Student: The target is the (2Fe-2S) ferredoxin domain-containing protein from Rhodopseudomonas palustris.

Target sequence: MDARHKAGHDGKRRKELAGFNGVDHPTRRDRPYMTIMPAKSSPTILRAKRPPPVLICGKCLSRIKDGKKLKQALKSELKQHAAVHGGKRAKLVITGCLGICPKRAVVTASAATLGRGEYVLVEERKEVEEAVTALMNQS

Starting minibinder: SALYRLLRILEELGFDVIQVLRDYETGDWIIIARDEDGHVVIVEVNRKGYYLIQTENGQPIIIPAESEEDDD

The predicted pose of the binder on its target:
């Protein structure tokens, strides 16, 4: 072995070999750290401090004649939705293009709608209540 | 950086990163990723390093790396 190469950056530690098949440590069980867990009715859950954000395309928003009014209506409806359902308000986040560029609508999305392969297109303020219902629907 | 660390964690947990966006108001990164069950998560990454971890039940759990902020 060439002395100029330090056989990896730390070279002096022996634990590198144990890492690749590390689940097989001699004193540990056969990798089944998960299988030792007792059967319980519910897993340990760490609650999120706030729901995932609702995304709105900034480019679409800037093209719409009443974009500021539409944005404010969406924010207000998200606040009202949270109040009705007893949770924290999802933040409305303005982003770049979401991959769909309609001519006369603003593209919005949530984790739930994207999980369904859907985007919510909002053309005018009267659609906001239904749009937020779709954005927040976990089905 | 917090972005690279999160992207690596997401890949190790089996997420497929679909899109990386910017929050136009804060400059934070927005990551859209899909887990192995098809559920989508949206994670914000700022200099404090927020993380979203999908549980086995499919319910997202956010573990702030360094955050202590209130939403008040």
């Amino acid at each position: 072995m060439d002395a100029r190469h330090k056989a990896g950056h730390d070279g002096k530690r022996r634990k590198e070999l144990a890492g690749f098949n590390g689940v097989d440590h001699p004193t540990r069980r056969d990798r089944p750290y998960m299988t030792i867990m007792p059967a319980k009715s519910s897993p340990t859950i760490l609650r999120a401090k706030r729901p995932p954000p609702v995304l709105i395309c900034g480019k679409c928003l800037s093209r719409i004649k009443d974009g500021k009014k539409l944005k404010q209506a969406l924010k207000s409806e998200l606040k009202q939705h949270a109040a009705v359902h007893g949770g924290k308000r999802a933040k409305l986040v303005i982003t770049g293009c979401l991959g769909i560029c309609p001519k006369r609508a603003v593209v919005t999305a949530s984790a739930a709608t994207l999980g369904r392969g859907e985007y919510v297109l909002v053309e005018e303020r009267k659609e906001v209540e239904e749009a937020v219902t779709a954005l927040m629907n976990q089905s | 950086s917090a972005l690279y660390r999160l992207l690596r964690i997401l890949e190790e947990l089996g997420f497929d990163v679909i899109q990386v966006l910017r929050d136009y108001e804060t400059g934070d990164w927005i990551i859209i990723a899909r887990d192995e069950d098809g559920h989508v998560v949206i994670v914000e990454v700022n200099r404090k390093g927020y993380y979203l971890i999908q549980t086995e039940n499919g319910q997202p759990i956010i573990i702030p790396a360094e955050s202590e902020e209130d939403d008040d």

Tutor: Every structure and outcome here is a computed prediction, untested by experiment.

Student: Does I32F+D71Y improve predicted binding to the target?

Tutor: No, it is a large regression. The binder's Ile32, on its second strand, rests against target Leu55 and Leu114, and its loop residue Asp71 forms a salt bridge with target Arg50. The variant cannot be placed reliably. Phenylalanine may crowd the leucines, and tyrosine removes the charge, but the two effects cannot be separated.

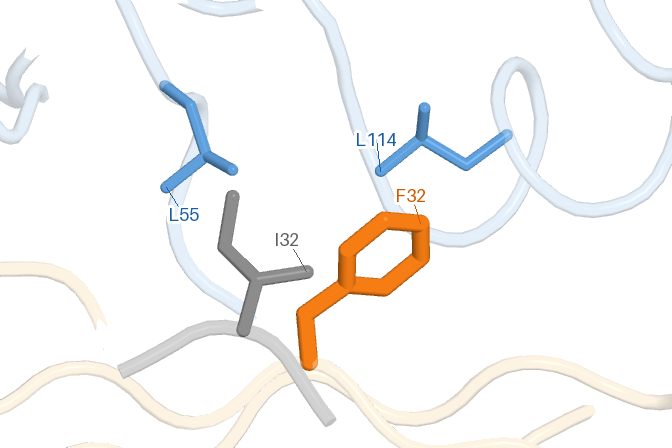
I32F beside target Leu55 and Leu114, with the old side chain gray, the new one orange and target residues blue. Only one of the repeated predictions is pictured each time, with dashes for its possible hydrogen bonds; a bond that most other predictions lack is treated as absent in the text.

Student: Would R22L+E25W be expected to bind less well than the template, our best design so far?

Tutor: Yes, less well. Binder Glu25, in a loop, pairs with target Lys71 and leans on Ile94, whereas tryptophan only grazes Ile94. On the first strand, Leu22 gains a backbone hydrogen bond to target Gly96 as the binder moves, but that apparently does not compensate.

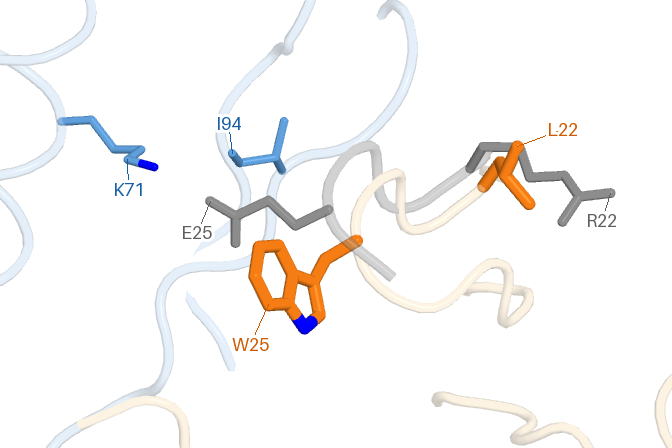
R22L+E25W with target Lys71 and Ile94.

Student: Hypothetically, would L21F+I30V make predicted binding worse or better?

Tutor: Far worse, with no dependable docking. In the template, binder Leu21 lies against target Thr95, and Ile30 against Leu55 and Val93. One strand residue grows and the other shrinks, so either could spoil a close nonpolar fit.

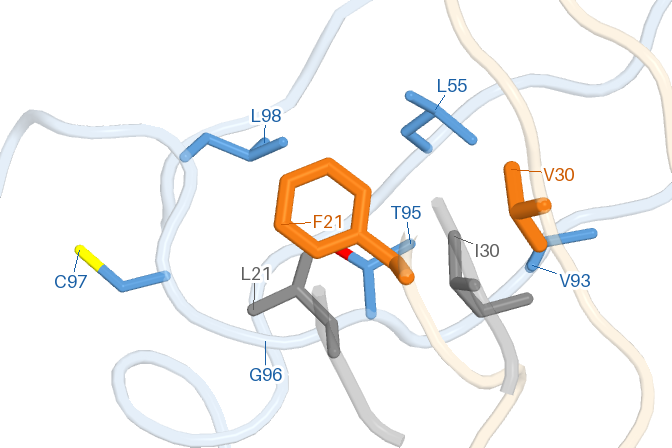
L21F+I30V near target Leu55, Val93 and Thr95.

Student: Is L21R+I32Q a predicted improvement?

Tutor: No, a large regression, again without a trustworthy placement. The binder's Leu21 and Ile32 cover target Thr95, Leu55 and Leu114. Arginine and glutamine are probably costly to bury there, since their polar groups must give up water.

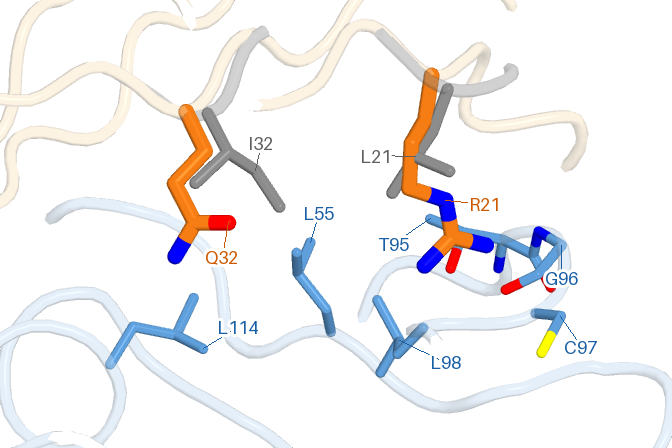
L21R+I32Q near target Leu55, Thr95 and Leu114.

Student: Would E25Q+V40F bind less well in the model?

Tutor: Yes, less well, and its position is uncertain. Glutamine removes the charge that binder Glu25 offers target Lys71. Binder Val40, on the third strand, fits against the target's helical Ala111, Leu114 and Gly115, where a ring may be too bulky.

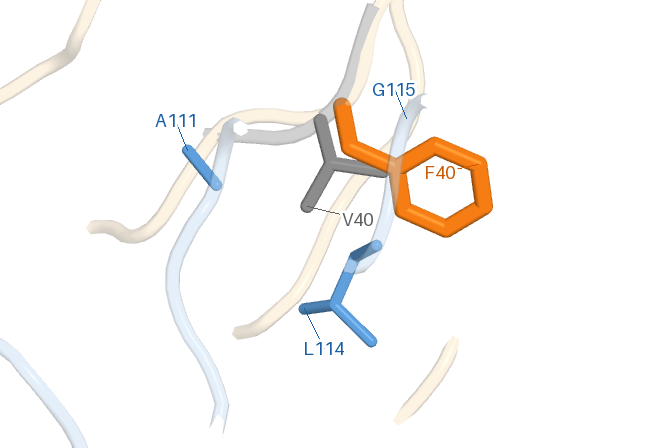
V40F facing target Ala111, Leu114 and Gly115.

Student: Would V40S+I62L make predicted binding worse or better?

Tutor: Worse. Binder Ser40 hardly reaches the helix that valine covers, and as the binder moves, position 62 on its fifth strand trades target Ala48 for Leu46. Both variants at position 40 suggest a preference for a compact nonpolar side chain, though neither isolates it.

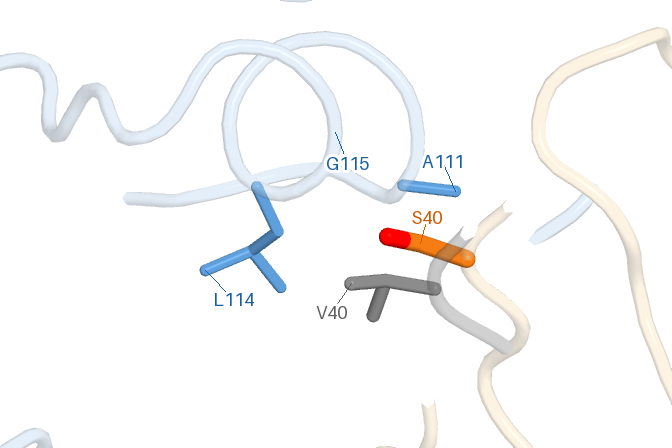
V40S facing target Ala111, Leu114 and Gly115.

Student: Does Y24L+E66P improve predicted binding?

Tutor: Yes, and it becomes the template. The binder's loop residue Tyr24 spans target Gly58, Ile94, Thr95 and Gly96. Leucine keeps only Ile94 and Thr95, along with the backbone hydrogen bond to Ile94, and the binder settles differently. Binder position 66 has no lasting contact before or after. Proline might stiffen that loop, but the contacts do not explain the gain.

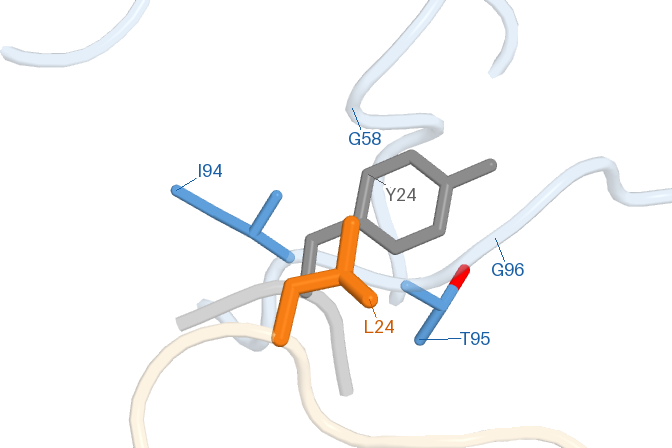
Y24L with target Gly58, Ile94, Thr95 and Gly96.

Student: Would I61E+P64L be expected to bind less well than this template?

Tutor: No, about as well, so the template stays. Neither binder position holds the target steadily beforehand. After some movement, Glu61 meets target Ile45, and Leu64 lies against Thr44 with a backbone hydrogen bond. Added contacts need not bring a net gain.

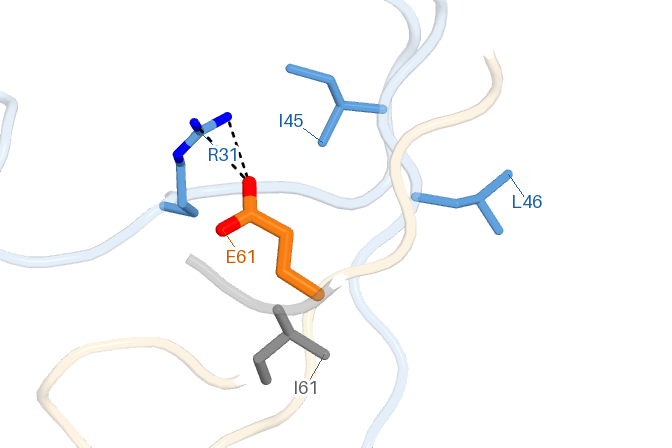
I61E near target Arg31, Ile45 and Leu46.

Student: Would E56A+P60L make the binder worse or better in the predictions?

Tutor: Better, and both mutations carry forward, with a different docking arrangement. Binder position 56, in a loop, stays clear of the target. On the fifth strand, Pro60 has no stable contact, but Leu60 rests on target Ala48 and forms a backbone hydrogen bond with Leu46. Proline lacks an amide hydrogen, so replacing it plausibly helps this strand pair with the target's, although E56A may contribute.

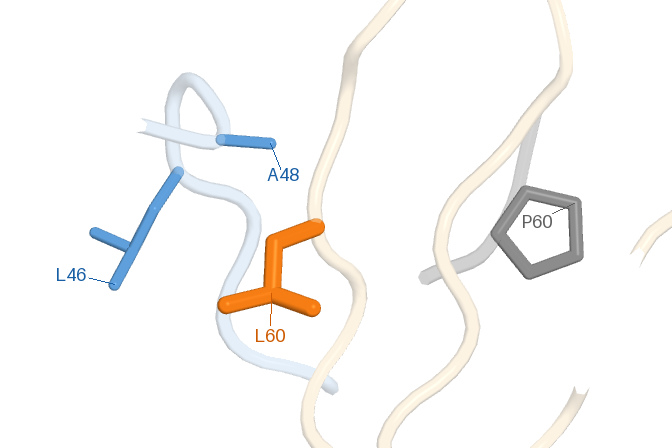
P60L beside target Leu46 and Ala48.

Student: Is V20I+P64L a predicted improvement?

Tutor: No, a regression. Binder position 20 makes no regular contact either way, and loop position 64 merely goes from brushing target Ser41 to brushing Pro43. The likelier cost lies elsewhere: the binder moves, its Gln54 loses target Ala48 and a hydrogen bond to the Arg50 backbone, and its Gly58 loses backbone pairing with Ala48.

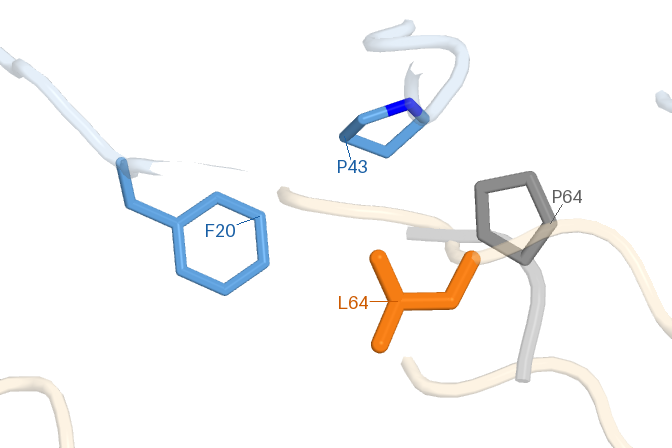
P64L near target Phe20 and Pro43.

Student: Would A2V+P64L bind less well in the model?

Tutor: Yes, less well. Position 2, in the binder's helix, does not engage the target as either residue. Leu64 now reaches target Thr44, but the same contacts of binder Gln54 and Gly58 disappear. That repetition points toward P64L disturbing this template's alignment.

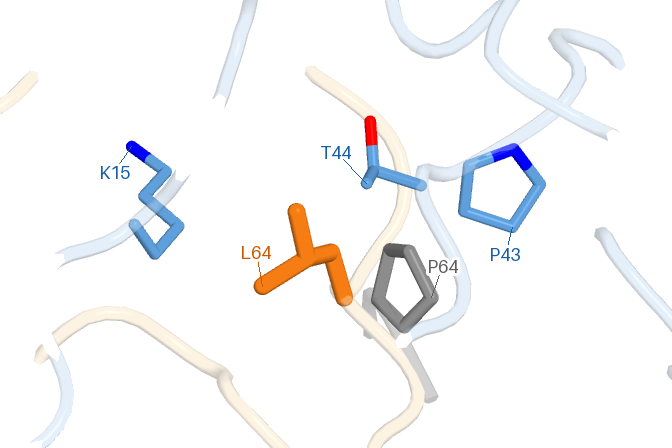
P64L near target Lys15, Pro43 and Thr44.

Student: Would N57E+A65L make predicted binding worse or better?

Tutor: Worse. Neither binder loop position has a firm contact in the template, and afterward Glu57 only skims target Arg47 while Leu65 stays free. Binder Arg22 gains a backbone hydrogen bond to target Gly96, but binder Gln59 loses target Ile45, which may matter more.

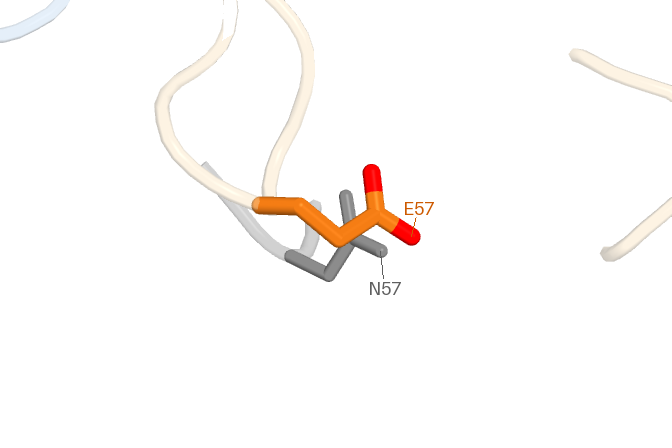
Close-up of N57E on the binder.

Student: Does Q19R+Q59N improve predicted binding?

Tutor: No, it is a regression. Binder Gln19, on the first strand, hydrogen-bonds to the target's Cys97 backbone and touches Leu98, and arginine keeps only the Leu98 contact. Binder Gln59 lies against target Ile45, while the shorter asparagine sits loosely near Ile45, Arg47 and Ala48 as the binder moves. Either loss could be responsible.

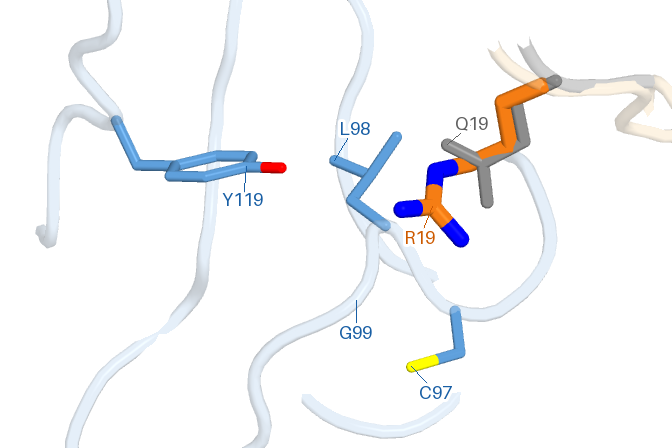
Q19R near target Cys97, Leu98, Gly99 and Tyr119.

Student: Would I61E+P64L be expected to bind less well on the present template?

Tutor: Yes, less well this time. Binder position 61 swaps faint contacts with target Pro43, Thr44 and Ile45 for faint ones with Leu46 and Arg47, and Leu64 finds no partner. Binder Gln54 slips away from target Ala48, Arg50 and Pro52. A pair that is neutral in one docking arrangement can apparently unsettle another.

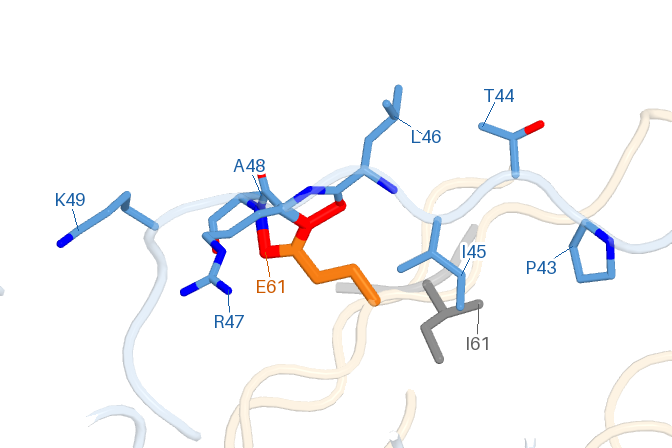
I61E along the target stretch from Pro43 to Lys49.

Student: Would Q19M+E44I make predicted binding worse or better?

Tutor: Worse, and the binder is displaced. Its Met19 still touches target Leu98 but lacks glutamine's hydrogen bond to Cys97. On its third strand, Ile44 gives up glutamate's salt bridge with target Lys91 and gains nothing. Both positions seem to need their polar groups, though the costs cannot be divided.

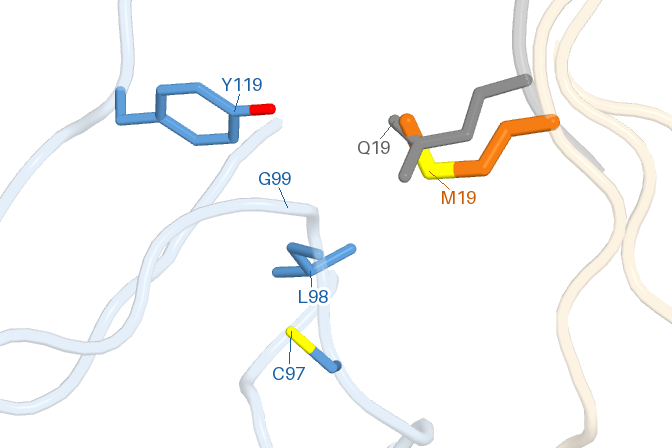
Q19M near target Cys97, Leu98, Gly99 and Tyr119.

Student: Is I30V+Q59N a predicted improvement?

Tutor: Yes, and it becomes the template. Binder Val30 only lightly touches target Leu55 and Val93, loosening isoleucine's contact with Val93. Asn59 keeps target Ile45 and adds a hydrogen bond to Arg47. As the binder adjusts, its Glu44 reaches target Pro53 and its Gln54 reaches Pro51, while its Gln19 leaves Leu98. Each mutation also appears in a poorer variant, so the benefit may depend on the combination, or L21F and Q19R may account for those setbacks.

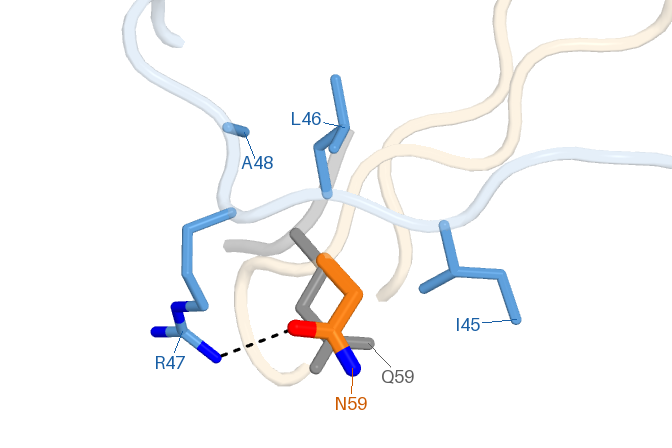
Q59N with target Ile45, Leu46, Arg47 and Ala48.

Student: Would Q54F+I61E bind less well in the model?

Tutor: Yes, less well. Binder Gln54, on the fourth strand, nestles against target Ala48, Pro51 and Pro52 and hydrogen-bonds to the Arg50 backbone. Phenylalanine cannot make that bond and sits against Pro52 and Pro53. Binder position 61 leaves target Pro43 for a salt bridge with Arg47, but binder Asn57, Gly58 and Asn59 lose their respective holds on target Arg47, Ala48 and Ile45. The new charge pair seems a poor trade for that network.

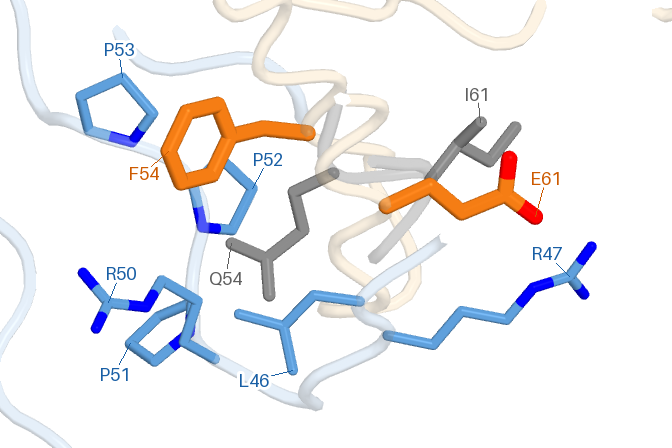
Q54F+I61E near target Leu46, Arg47 and Arg50 through Pro53.

Student: Would Q19R+N57E make predicted binding worse or better?

Tutor: Far worse. Binder Arg19 exchanges the hydrogen bond to target Cys97 for one to the Leu98 backbone, also touching that residue. Binder Asn57 bonds through its backbone to target Arg47, whereas Glu57 just brushes Gln138. With the binder displaced, its Asn59 also loses the bond to Arg47 and its Gln54 loses Pro51. Disruption around Arg47 may explain the size of the drop.

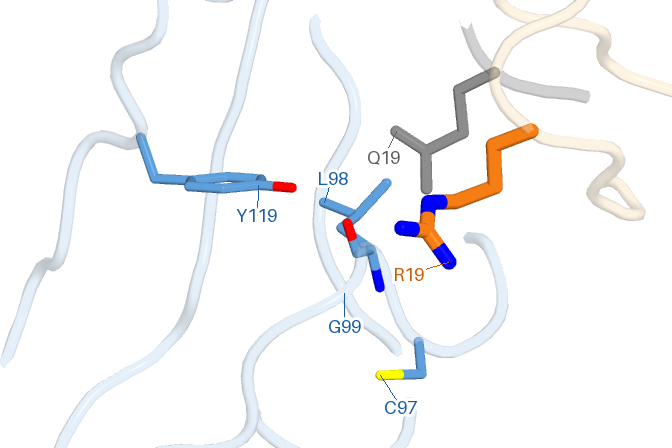
Q19R near target Cys97, Leu98, Gly99 and Tyr119.

Student: Which design comes out best overall?

Tutor: The one carrying Y24L+I30V+E56A+Q59N+P60L+E66P. It is predicted to bind far better than the start, with a confidently modelled interface.

Final sequence: SALYRLLRILEELGFDVIQVLRDLETGDWVIIARDEDGHVVIVEVNRKGYYLIQTANGNLIIIPAPSEEDDD

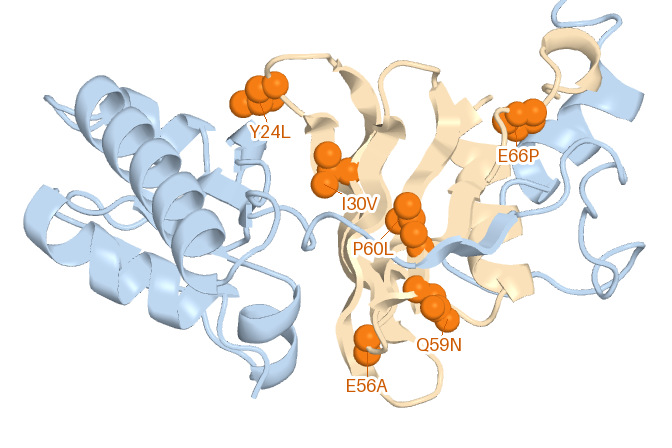
The final complex, with the target pale blue, the binder pale orange and the mutated side chains as orange spheres.

Student: What does this target want from a binder?

Tutor: The predictions favor a nonpolar center without extra bulk. Binder Ile32, Val40 and Ile42 cover the patch formed by target Leu55, Ala111 and Leu114, while binder Leu21, Asp23, Leu24 and Glu25 follow the target strand from Val93 to Thr95, with Leu24 bonded through its backbone.

They also favor backbone pairing along a second target strand: binder Gly58, Leu60 and Ile62 meet target Ala48, Leu46 and Thr44, which suggests keeping proline out of position 60. Around these regions they favor well-placed polar groups: binder Gln19 for the target's Cys97 backbone, Glu44 for Lys91, Gln54 for the Arg50 backbone, and Asn59 for Arg47, which also bonds to the backbone of binder Asn57.

They disfavor aromatic or polar replacements at binder positions 21, 32 and 40, replacing Gln19, Glu25, Glu44 or Gln54, and, once the strands are paired, glutamate at 57 or 61 and leucine at 64. Because every variant changes two residues, these preferences remain inferences.